# Answering Arginine and Aromatic Surface Together: A Minibinder for a PadR-Family Regulator

The target is a PadR-family transcriptional regulator from Actinomycetes, possibly one domain of it; proteins of this family control transcription by binding DNA. The site considered here poses a mixed chemical problem. Several arginines give it strong positive charge, while a tryptophan, tyrosines and neighboring prolines offer flat, largely nonpolar surface. A binder has to answer both characters at once with a small number of side chains.

The binder is a 64-residue minibinder. Every structure and every outcome below is computed, not measured, and would need experiments to confirm it.

Target sequence: MEGGETRGLLSPILLLLIWNRPGHGYDLIDRLADLGVAAVEPGHVYRLLRGLERDQFLVSSWITSRAGPPRRKYEITASGLSDLKASMIRLRHLGRVLDTCVALWEEPRPPDAGPSRSRVVSWQGDSG

Starting binder sequence: PDMSLEEFQKELASKKDPDEQFAFVAEQYESGTAEQYSDEVHAFFNKQGFSNEEVLARIQEAEQ

Predicted structure:
Amino acid sequence: MEGGETRGLLSPILLLLIWNRPGHGYDLIDRLADLGVAAVEPGHVYRLLRGLERDQFLVSSWITSRAGPPRRKYEITASGLSDLKASMIRLRHLGRVLDTCVALWEEPRPPDAGPSRSRVVSWQGDSG
Amino acid sequence: PDMSLEEFQKELASKKDPDEQFAFVAEQYESGTAEQYSDEVHAFFNKQGFSNEEVLARIQEAEQ
Repeated sequence: MEGGETRGLLSPILLLLIWNRPGHGYDLIDRLADLGVAAVEPGHVYRLLRGLERDQFLVSSWITSRAGPPRRKYEITASGLSDLKASMIRLRHLGRVLDTCVALWEEPRPPDAGPSRSRVVSWQGDSG
Repeated sequence: PDMSLEEFQKELASKKDPDEQFAFVAEQYESGTAEQYSDEVHAFFNKQGFSNEEVLARIQEAEQ
């Protein structure tokens, strides 16, 4: 598993958001925050979007406006959707692992809990 | 690592003519740096008399 969960998750989350609704970089940064993704550097998001387009997972087009400068609108490709589907399967599994870890933390410790013994939860040590 | 807005604006202003300025900006749009500073890019060229449509056209030309 890649170190820094937020860093390893940004590309699939950006693909997810764009699949849900095409969007611009500024819009996507706000939508990441709405999901509770920690404050990200805007430059990092834009670099990921350019990389995803270079990898052919996204396409972009310039949208003009009388109210301000043109902005890139990103849309997911068939290749991007295939990658997103694979990523969502992996993310579902990660979510179950994390839920299990939090559940273990929330369980009462055995009455004779000491550093030298580890029979706290049998599924922790016995699951395969 | 990204240039800060100040570093980006200083580098842009250091180019000697609009052709070099648009070439620099086009490169930065491809990398993603300019997109985060798009308002500032357009304001820079608007002060020189380019409309937003003209700025976009020149950036796209420089990418060729």

On the target, Arg47, Arg50 and Arg54 lie in helices, near Tyr46. Arg71, Arg72, Tyr74 and Trp62 lie in strands, and Pro69 and Pro70 in a loop. In the starting binder, Asp2 forms a salt bridge with target Arg47, Glu30 with Arg50 and Arg54, and Glu35 with Arg72. The binder's Tyr29, Leu56 and Gln60 lie against target Trp62, and its Asp39 and His42 meet the prolines.

Each candidate carries one replacement and is compared with the incumbent, the best design so far. The starting binder is the first incumbent.

## G32Q: a side chain for a loop glycine

Binding strength for the G32Q candidate is predicted to be far lower than for the incumbent, which stays in place. Binder Gly32 sits in the loop after helix 2, making only slight contact with target Tyr46 and Arg50. With glutamine there, the model finds no dependable placement for the binder, so no new contacts can be read. One inference is that the added bulk is poorly tolerated at a position that had no side chain.

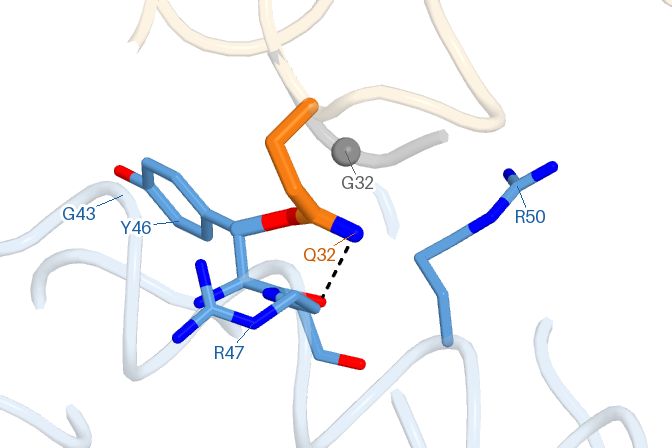
Close-up of G32Q, with the old side chain in gray, the new one in orange, and target residues Gly43, Tyr46, Arg47 and Arg50 in blue. Only one of the repeated predictions is pictured each time, with dashes for its possible hydrogen bonds; the text counts only contacts that most of the models share.

## E30D: a shorter acid in helix 2

Once E30D is adopted, the binder is predicted to hold the target more loosely, and the incumbent is kept. Binder Glu30, in helix 2, forms salt bridges with target Arg50 and Arg54, and its backbone hydrogen-bonds to Arg54. Aspartate keeps the negative charge on a shorter side chain. The predicted complex is too uncertain to show which contacts survive, so the contacts cannot explain the result.

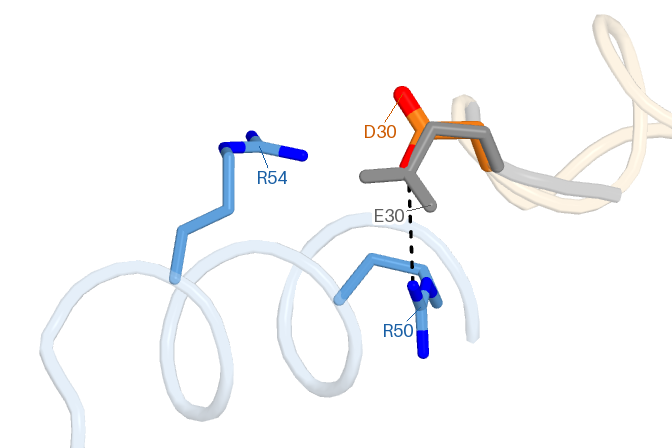
Close-up of E30D beside target residues Arg50 and Arg54.

## E30F: an aromatic ring in place of the acid

Given E30F, the candidate is expected to fall far short of the incumbent in binding the target, so the incumbent stands. The replacement is again at binder position 30, facing target Arg50 and Arg54, but phenylalanine removes the negative charge altogether. No reliable arrangement emerges from the model. The likely reason is that a neutral, nonpolar ring cannot form the salt bridges that glutamate offers two arginines.

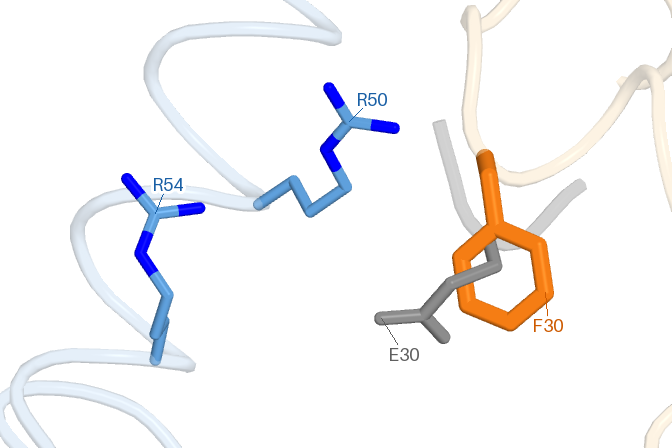
Close-up of E30F beside target residues Arg50 and Arg54.

## E35F: an aromatic ring near Arg72

The E35F candidate probably binds the target much worse, according to the prediction, and is set aside. Binder Glu35 lies in the loop before helix 3. In the incumbent it rests against target Tyr46 and Arg72 and forms a salt bridge with Arg72. Phenylalanine could in principle stack on such neighbors, but the modelled pose is not trustworthy enough to show whether it does. What is certain is that the replacement removes the charge that paired with Arg72, and this loss may account for the drop.

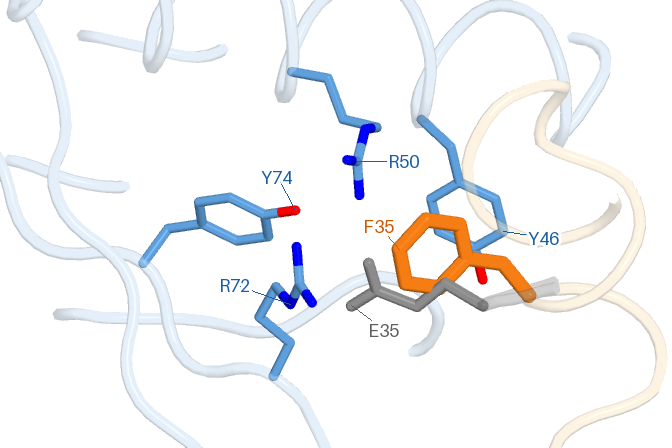
Close-up of E35F, with target residues Tyr46, Arg50, Arg72 and Tyr74.

## H42F: one ring for another at the prolines

The H42F replacement is predicted to boost affinity for the target, and this candidate becomes the new incumbent. Binder His42, in helix 3, lies against target Pro69 and Pro70. Phe42 keeps both contacts, and binder Asn52, in helix 4, now also reaches Pro70. Phenylalanine is less polar than histidine, so it plausibly suits the nonpolar proline surface better.

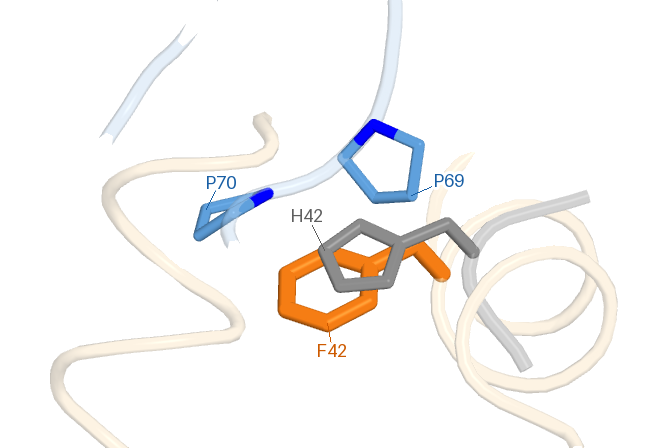
Close-up of H42F against target residues Pro69 and Pro70.

## Q36T: a shorter polar side chain

Binding strength for the Q36T candidate is predicted to be lower than for the incumbent, which therefore remains. In the H42F design, the side chain of binder Gln36 hydrogen-bonds to the backbone of target Gly43 and lies against Tyr46. Thr36 keeps the tyrosine contact but loses the hydrogen bond, perhaps because its side chain is shorter. Away from the replacement, binder Glu30 also loses its salt bridge and backbone hydrogen bond to target Arg54. The drop therefore cannot be assigned to position 36 contacts alone.

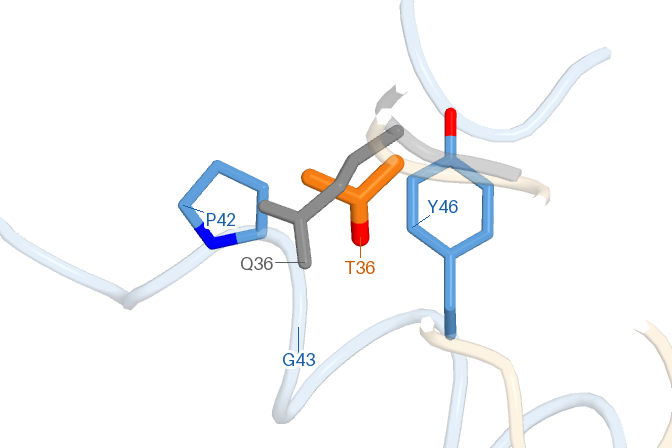
Close-up of Q36T, with target residues Pro42, Gly43 and Tyr46.

## F42R: a positive charge at the prolines

Once F42R is adopted, the binder is predicted to bind the target more loosely, so Phe42 is retained. Arg42 still touches target Pro69 but no longer Pro70, and binder Asn52 and Leu56 also lose their contacts with Pro70. Binder Glu30 loses its salt bridge with Arg54 as well. There are gains: the side chains of binder Glu35 and Ser38 hydrogen-bond to the backbones of target Arg72 and Pro70, and Ser38 meets Pro69. These evidently do not compensate. A charged, flexible side chain is probably a poorer partner for the prolines than a nonpolar ring.

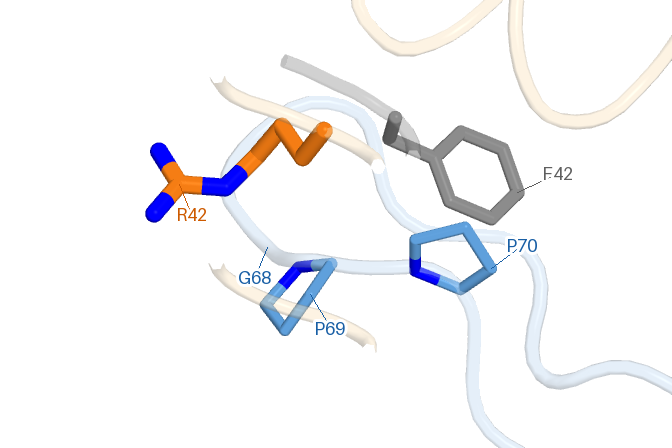
Close-up of F42R, with target residues Gly68, Pro69 and Pro70.

## D2G: removing a side chain near the N-terminus

Given D2G, the candidate is expected to equal the incumbent in binding the target; with no gain, it is not carried forward. Binder Asp2, in a loop, forms a salt bridge with target Arg47 and touches Gly43. Gly2 has no side chain to do either and makes only slight contact with Glu41 and Arg47. The inference is that this salt bridge contributes little overall.

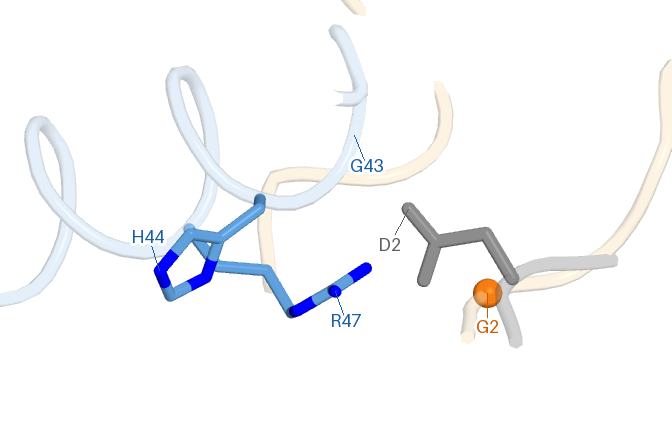
Close-up of D2G, with target residues Gly43, His44 and Arg47.

## T33D: an acid facing Arg47

The T33D candidate probably binds the target better, by the model's estimate, and it becomes the incumbent. Binder Thr33, in the loop after helix 2, has no steady contact with the target. Asp33 lies against target Arg47 and forms a salt bridge with it. Opposite charges meeting where there was no contact before offer a plausible reason for the gain. One less favorable change appears elsewhere: binder Asp2 now sits near target Glu41, which carries the same charge.

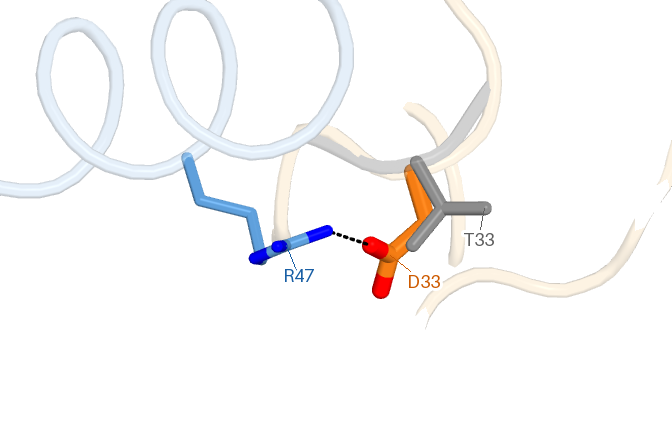
Close-up of T33D beside target residue Arg47.

## S38E: an acid at the start of helix 3

The S38E replacement is predicted to compromise affinity for the target severely, and the incumbent is unchanged. Binder Ser38 makes only slight contact with target Pro69 and Arg71. Glu38 lies against Arg71 and forms a salt bridge with it, which on paper looks like an improvement. Meanwhile the backbone of binder Tyr29 loses a hydrogen bond to target Arg72, and binder Asp39 loses its contact with Pro69. The contacts do not clearly explain so large a drop, but they do show that a new salt bridge is no guarantee of a better design.

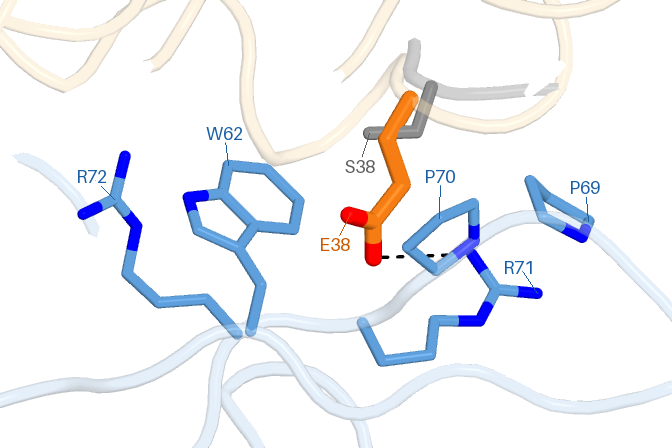
Close-up of S38E, with target residues Trp62, Pro69, Pro70, Arg71 and Arg72.

## S38N: a neutral amide at the same position

Binding strength for the S38N candidate is predicted to be higher than for the incumbent, and S38N is carried forward. The side chain of Asn38 hydrogen-bonds to the backbone of target Pro70. Nearby, binder Glu35 reaches Tyr74, Phe42 reaches Trp62, and Asn52 reaches Pro69. The same two losses seen with S38E occur here too, at binder Tyr29 and Asp39, so those losses alone cannot be what sinks the glutamate. A neutral side chain able to hydrogen-bond plausibly suits the exposed backbone at Pro70, though the surrounding gains may contribute as much.

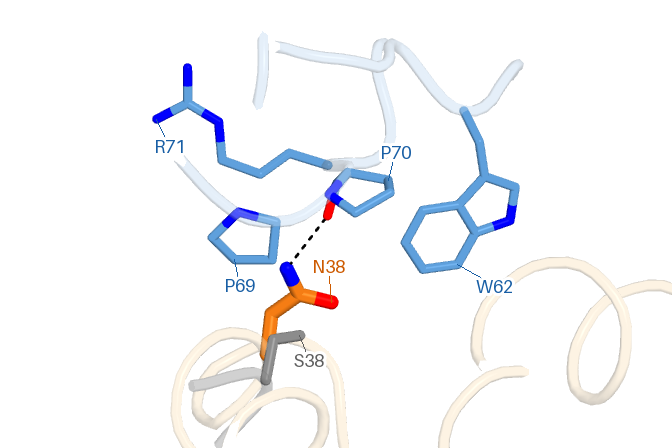
Close-up of S38N, with target residues Trp62, Pro69, Pro70 and Arg71.

## E30D again: the shorter acid in the newer design

Once E30D is adopted in this design, the binder is predicted to bind the target as before, and Glu30 is kept. This time the contacts can be read. Binder Glu30 forms salt bridges with target Arg50 and Arg54, and its backbone hydrogen-bonds to both. Asp30 loses the salt bridges but keeps both backbone hydrogen bonds. Those retained bonds may be enough to hold the predicted affinity level in this setting.

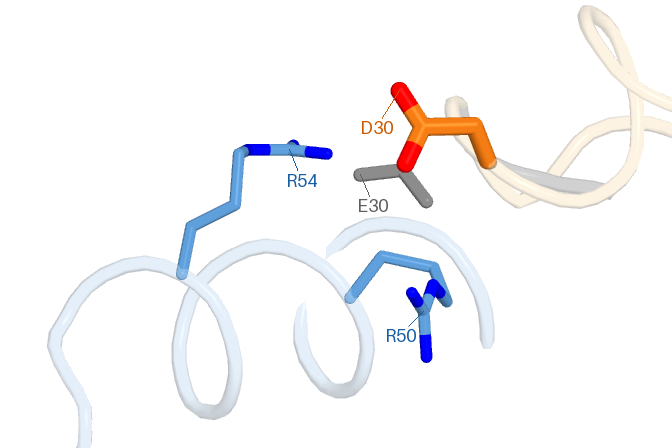
Close-up of E30D in the newer design, beside target residues Arg50 and Arg54.

## S31A: removing a hydroxyl in helix 2

Given S31A, the candidate is expected to equal the incumbent, which stays. Binder Ser31 makes slight contact with target Arg47, Arg50 and Arg54, and Ala31 does the same. The backbone of neighboring Glu30 loses its hydrogen bond to Arg50, without a visible penalty. The serine hydroxyl probably matters little here.

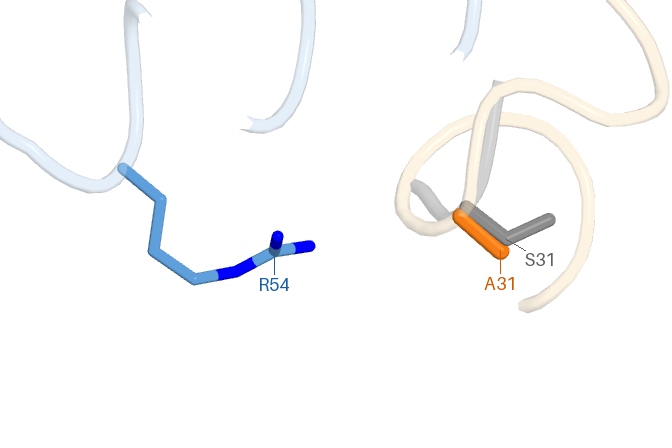
Close-up of S31A beside target residue Arg54.

## D2G again: the N-terminal acid beside Asp33

The D2G candidate probably binds the target about equally well, on the computed evidence, so Asp2 remains. Removing this side chain gives up its salt bridge with target Arg47 but also takes a negative charge away from target Glu41. These two effects may roughly cancel. Binder Asp33 offers Arg47 another acidic partner, but D2G was also neutral before that residue was introduced.

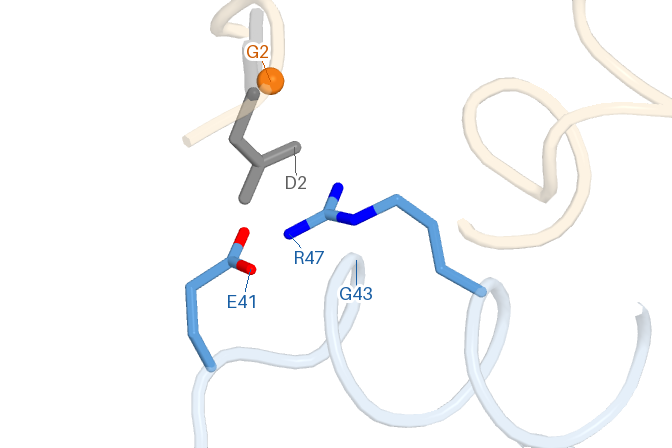
Close-up of D2G in the newer design, with target residues Glu41, Gly43 and Arg47.

## E35A: trimming the loop acid

The E35A replacement is predicted to compromise affinity for the target, and the incumbent holds. Binder Glu35 now touches target Tyr46, Arg72 and Tyr74, with a salt bridge to Arg72 and a hydrogen bond to Tyr74. Ala35 keeps only the contact with Tyr46. The side chain of binder Gln36 gains a hydrogen bond to the backbone of Gly43, which does not make up the difference. Loss of the charged, polar group is the likely cause.

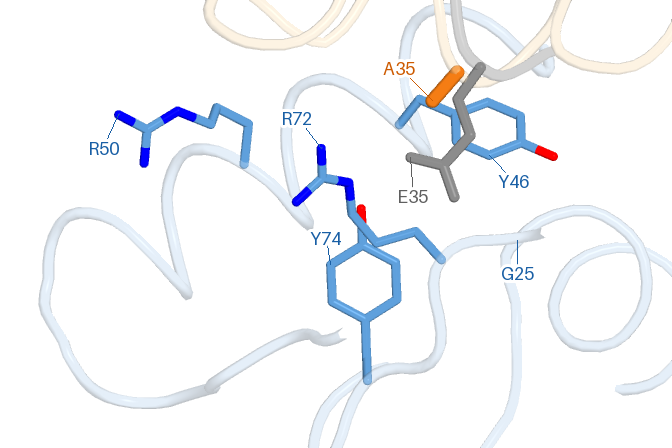
Close-up of E35A, with target residues Gly25, Tyr46, Arg50, Arg72 and Tyr74.

## D33E: a longer acid facing Arg47

Binding strength for the D33E candidate is predicted to be level with that of the incumbent, so Asp33 is kept. Both acids form the salt bridge with target Arg47. The shared negative charge appears to matter more than the difference in length.

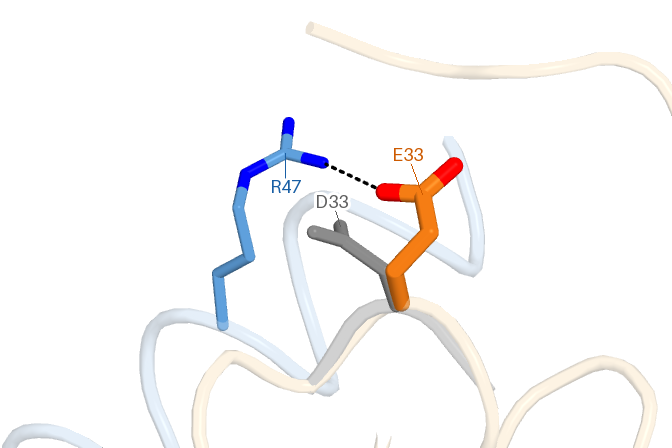
Close-up of D33E beside target residue Arg47.

## S31E: an acid among three arginines

Once S31E is adopted, the binder is predicted to bind the target as before, and Ser31 stays. Glu31 makes the same slight contact with target Arg47, Arg50 and Arg54 as serine does, and no salt bridge appears. An acid near arginines evidently brings little if it does not engage them.

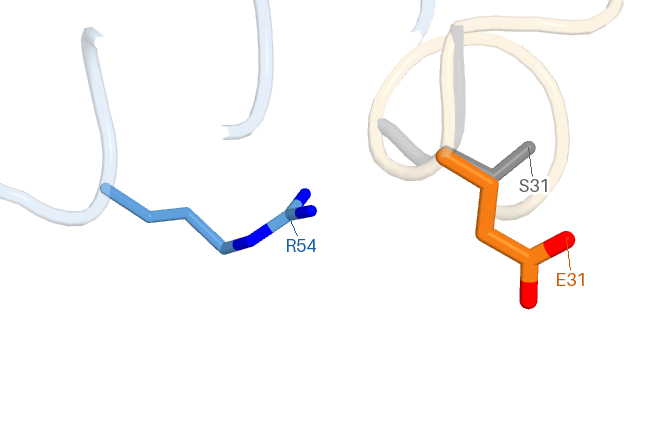
Close-up of S31E beside target residue Arg54.

## E35L: a nonpolar chain near Arg72

Given E35L, the candidate is expected to fall far short of the incumbent, which is retained. Leu35 still lies against target Tyr46 and Arg72, but the salt bridge with Arg72 and both contacts with Tyr74 are gone. Binder Asp39 gains contact with Pro69 while Asn52 loses it. Packing without charge or polarity seems insufficient here. Why leucine fares worse than alanine is not settled by the contacts.

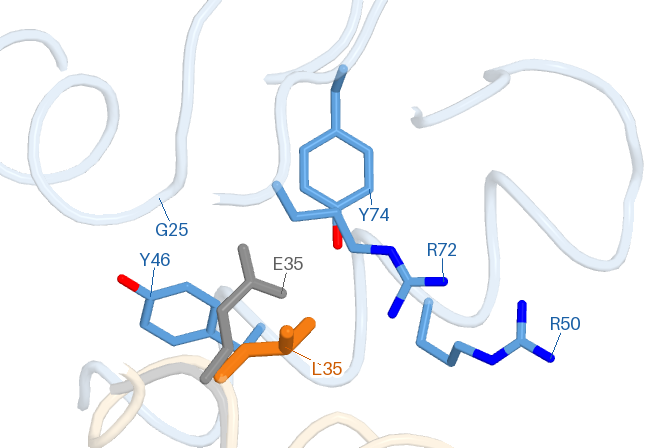
Close-up of E35L, with target residues Gly25, Tyr46, Arg50, Arg72 and Tyr74.

## The finished design

The best design overall carries H42F/T33D/S38N, and it is predicted to bind far more strongly than the starting binder.

Final binder sequence: PDMSLEEFQKELASKKDPDEQFAFVAEQYESGDAEQYNDEVFAFFNKQGFSNEEVLARIQEAEQ

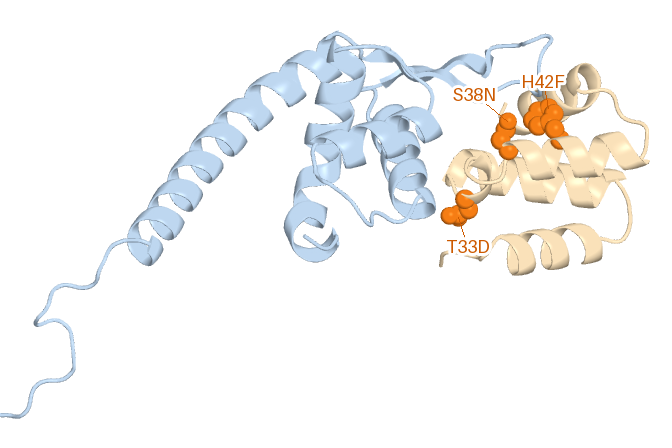
The whole final complex, with the target in pale blue, the binder in pale orange, and the side chains that differ from the start shown as orange spheres.

## What this target wants from a binder

The predictions favor negative charge placed where it engages a particular arginine. Binder position 35 is the clearest case: glutamate meets target Arg72 and Tyr74, and phenylalanine, alanine and leucine all fare worse. At position 33, either acid serves against Arg47. At position 30, an acid remains the sensible choice near Arg50 and Arg54. Phenylalanine fares far worse there, while aspartate falls behind in the starting design but draws level in the later one.

The prolines favor a nonpolar aromatic side chain. At position 42, phenylalanine is preferred to both histidine and arginine, and in the final model it touches Trp62, Pro69 and Pro70. Binder Leu56 and Asn52 support the same surface, although neither was varied.

Position 38 favors neutral asparagine, whose side chain hydrogen-bonds to the backbone of Pro70. Glutamate is strongly disfavored there despite its salt bridge with Arg71. At position 36, glutamine is preferred to threonine, but changes elsewhere blur the reason.

Some positions appear permissive: 2 tolerates glycine, and 31 tolerates alanine or glutamate. Position 32 is best left as glycine, on the evidence of the one replacement tried. Above all, the predictions advise against trading an engaged acid for a nonpolar side chain, and against adding charge simply because an arginine is near.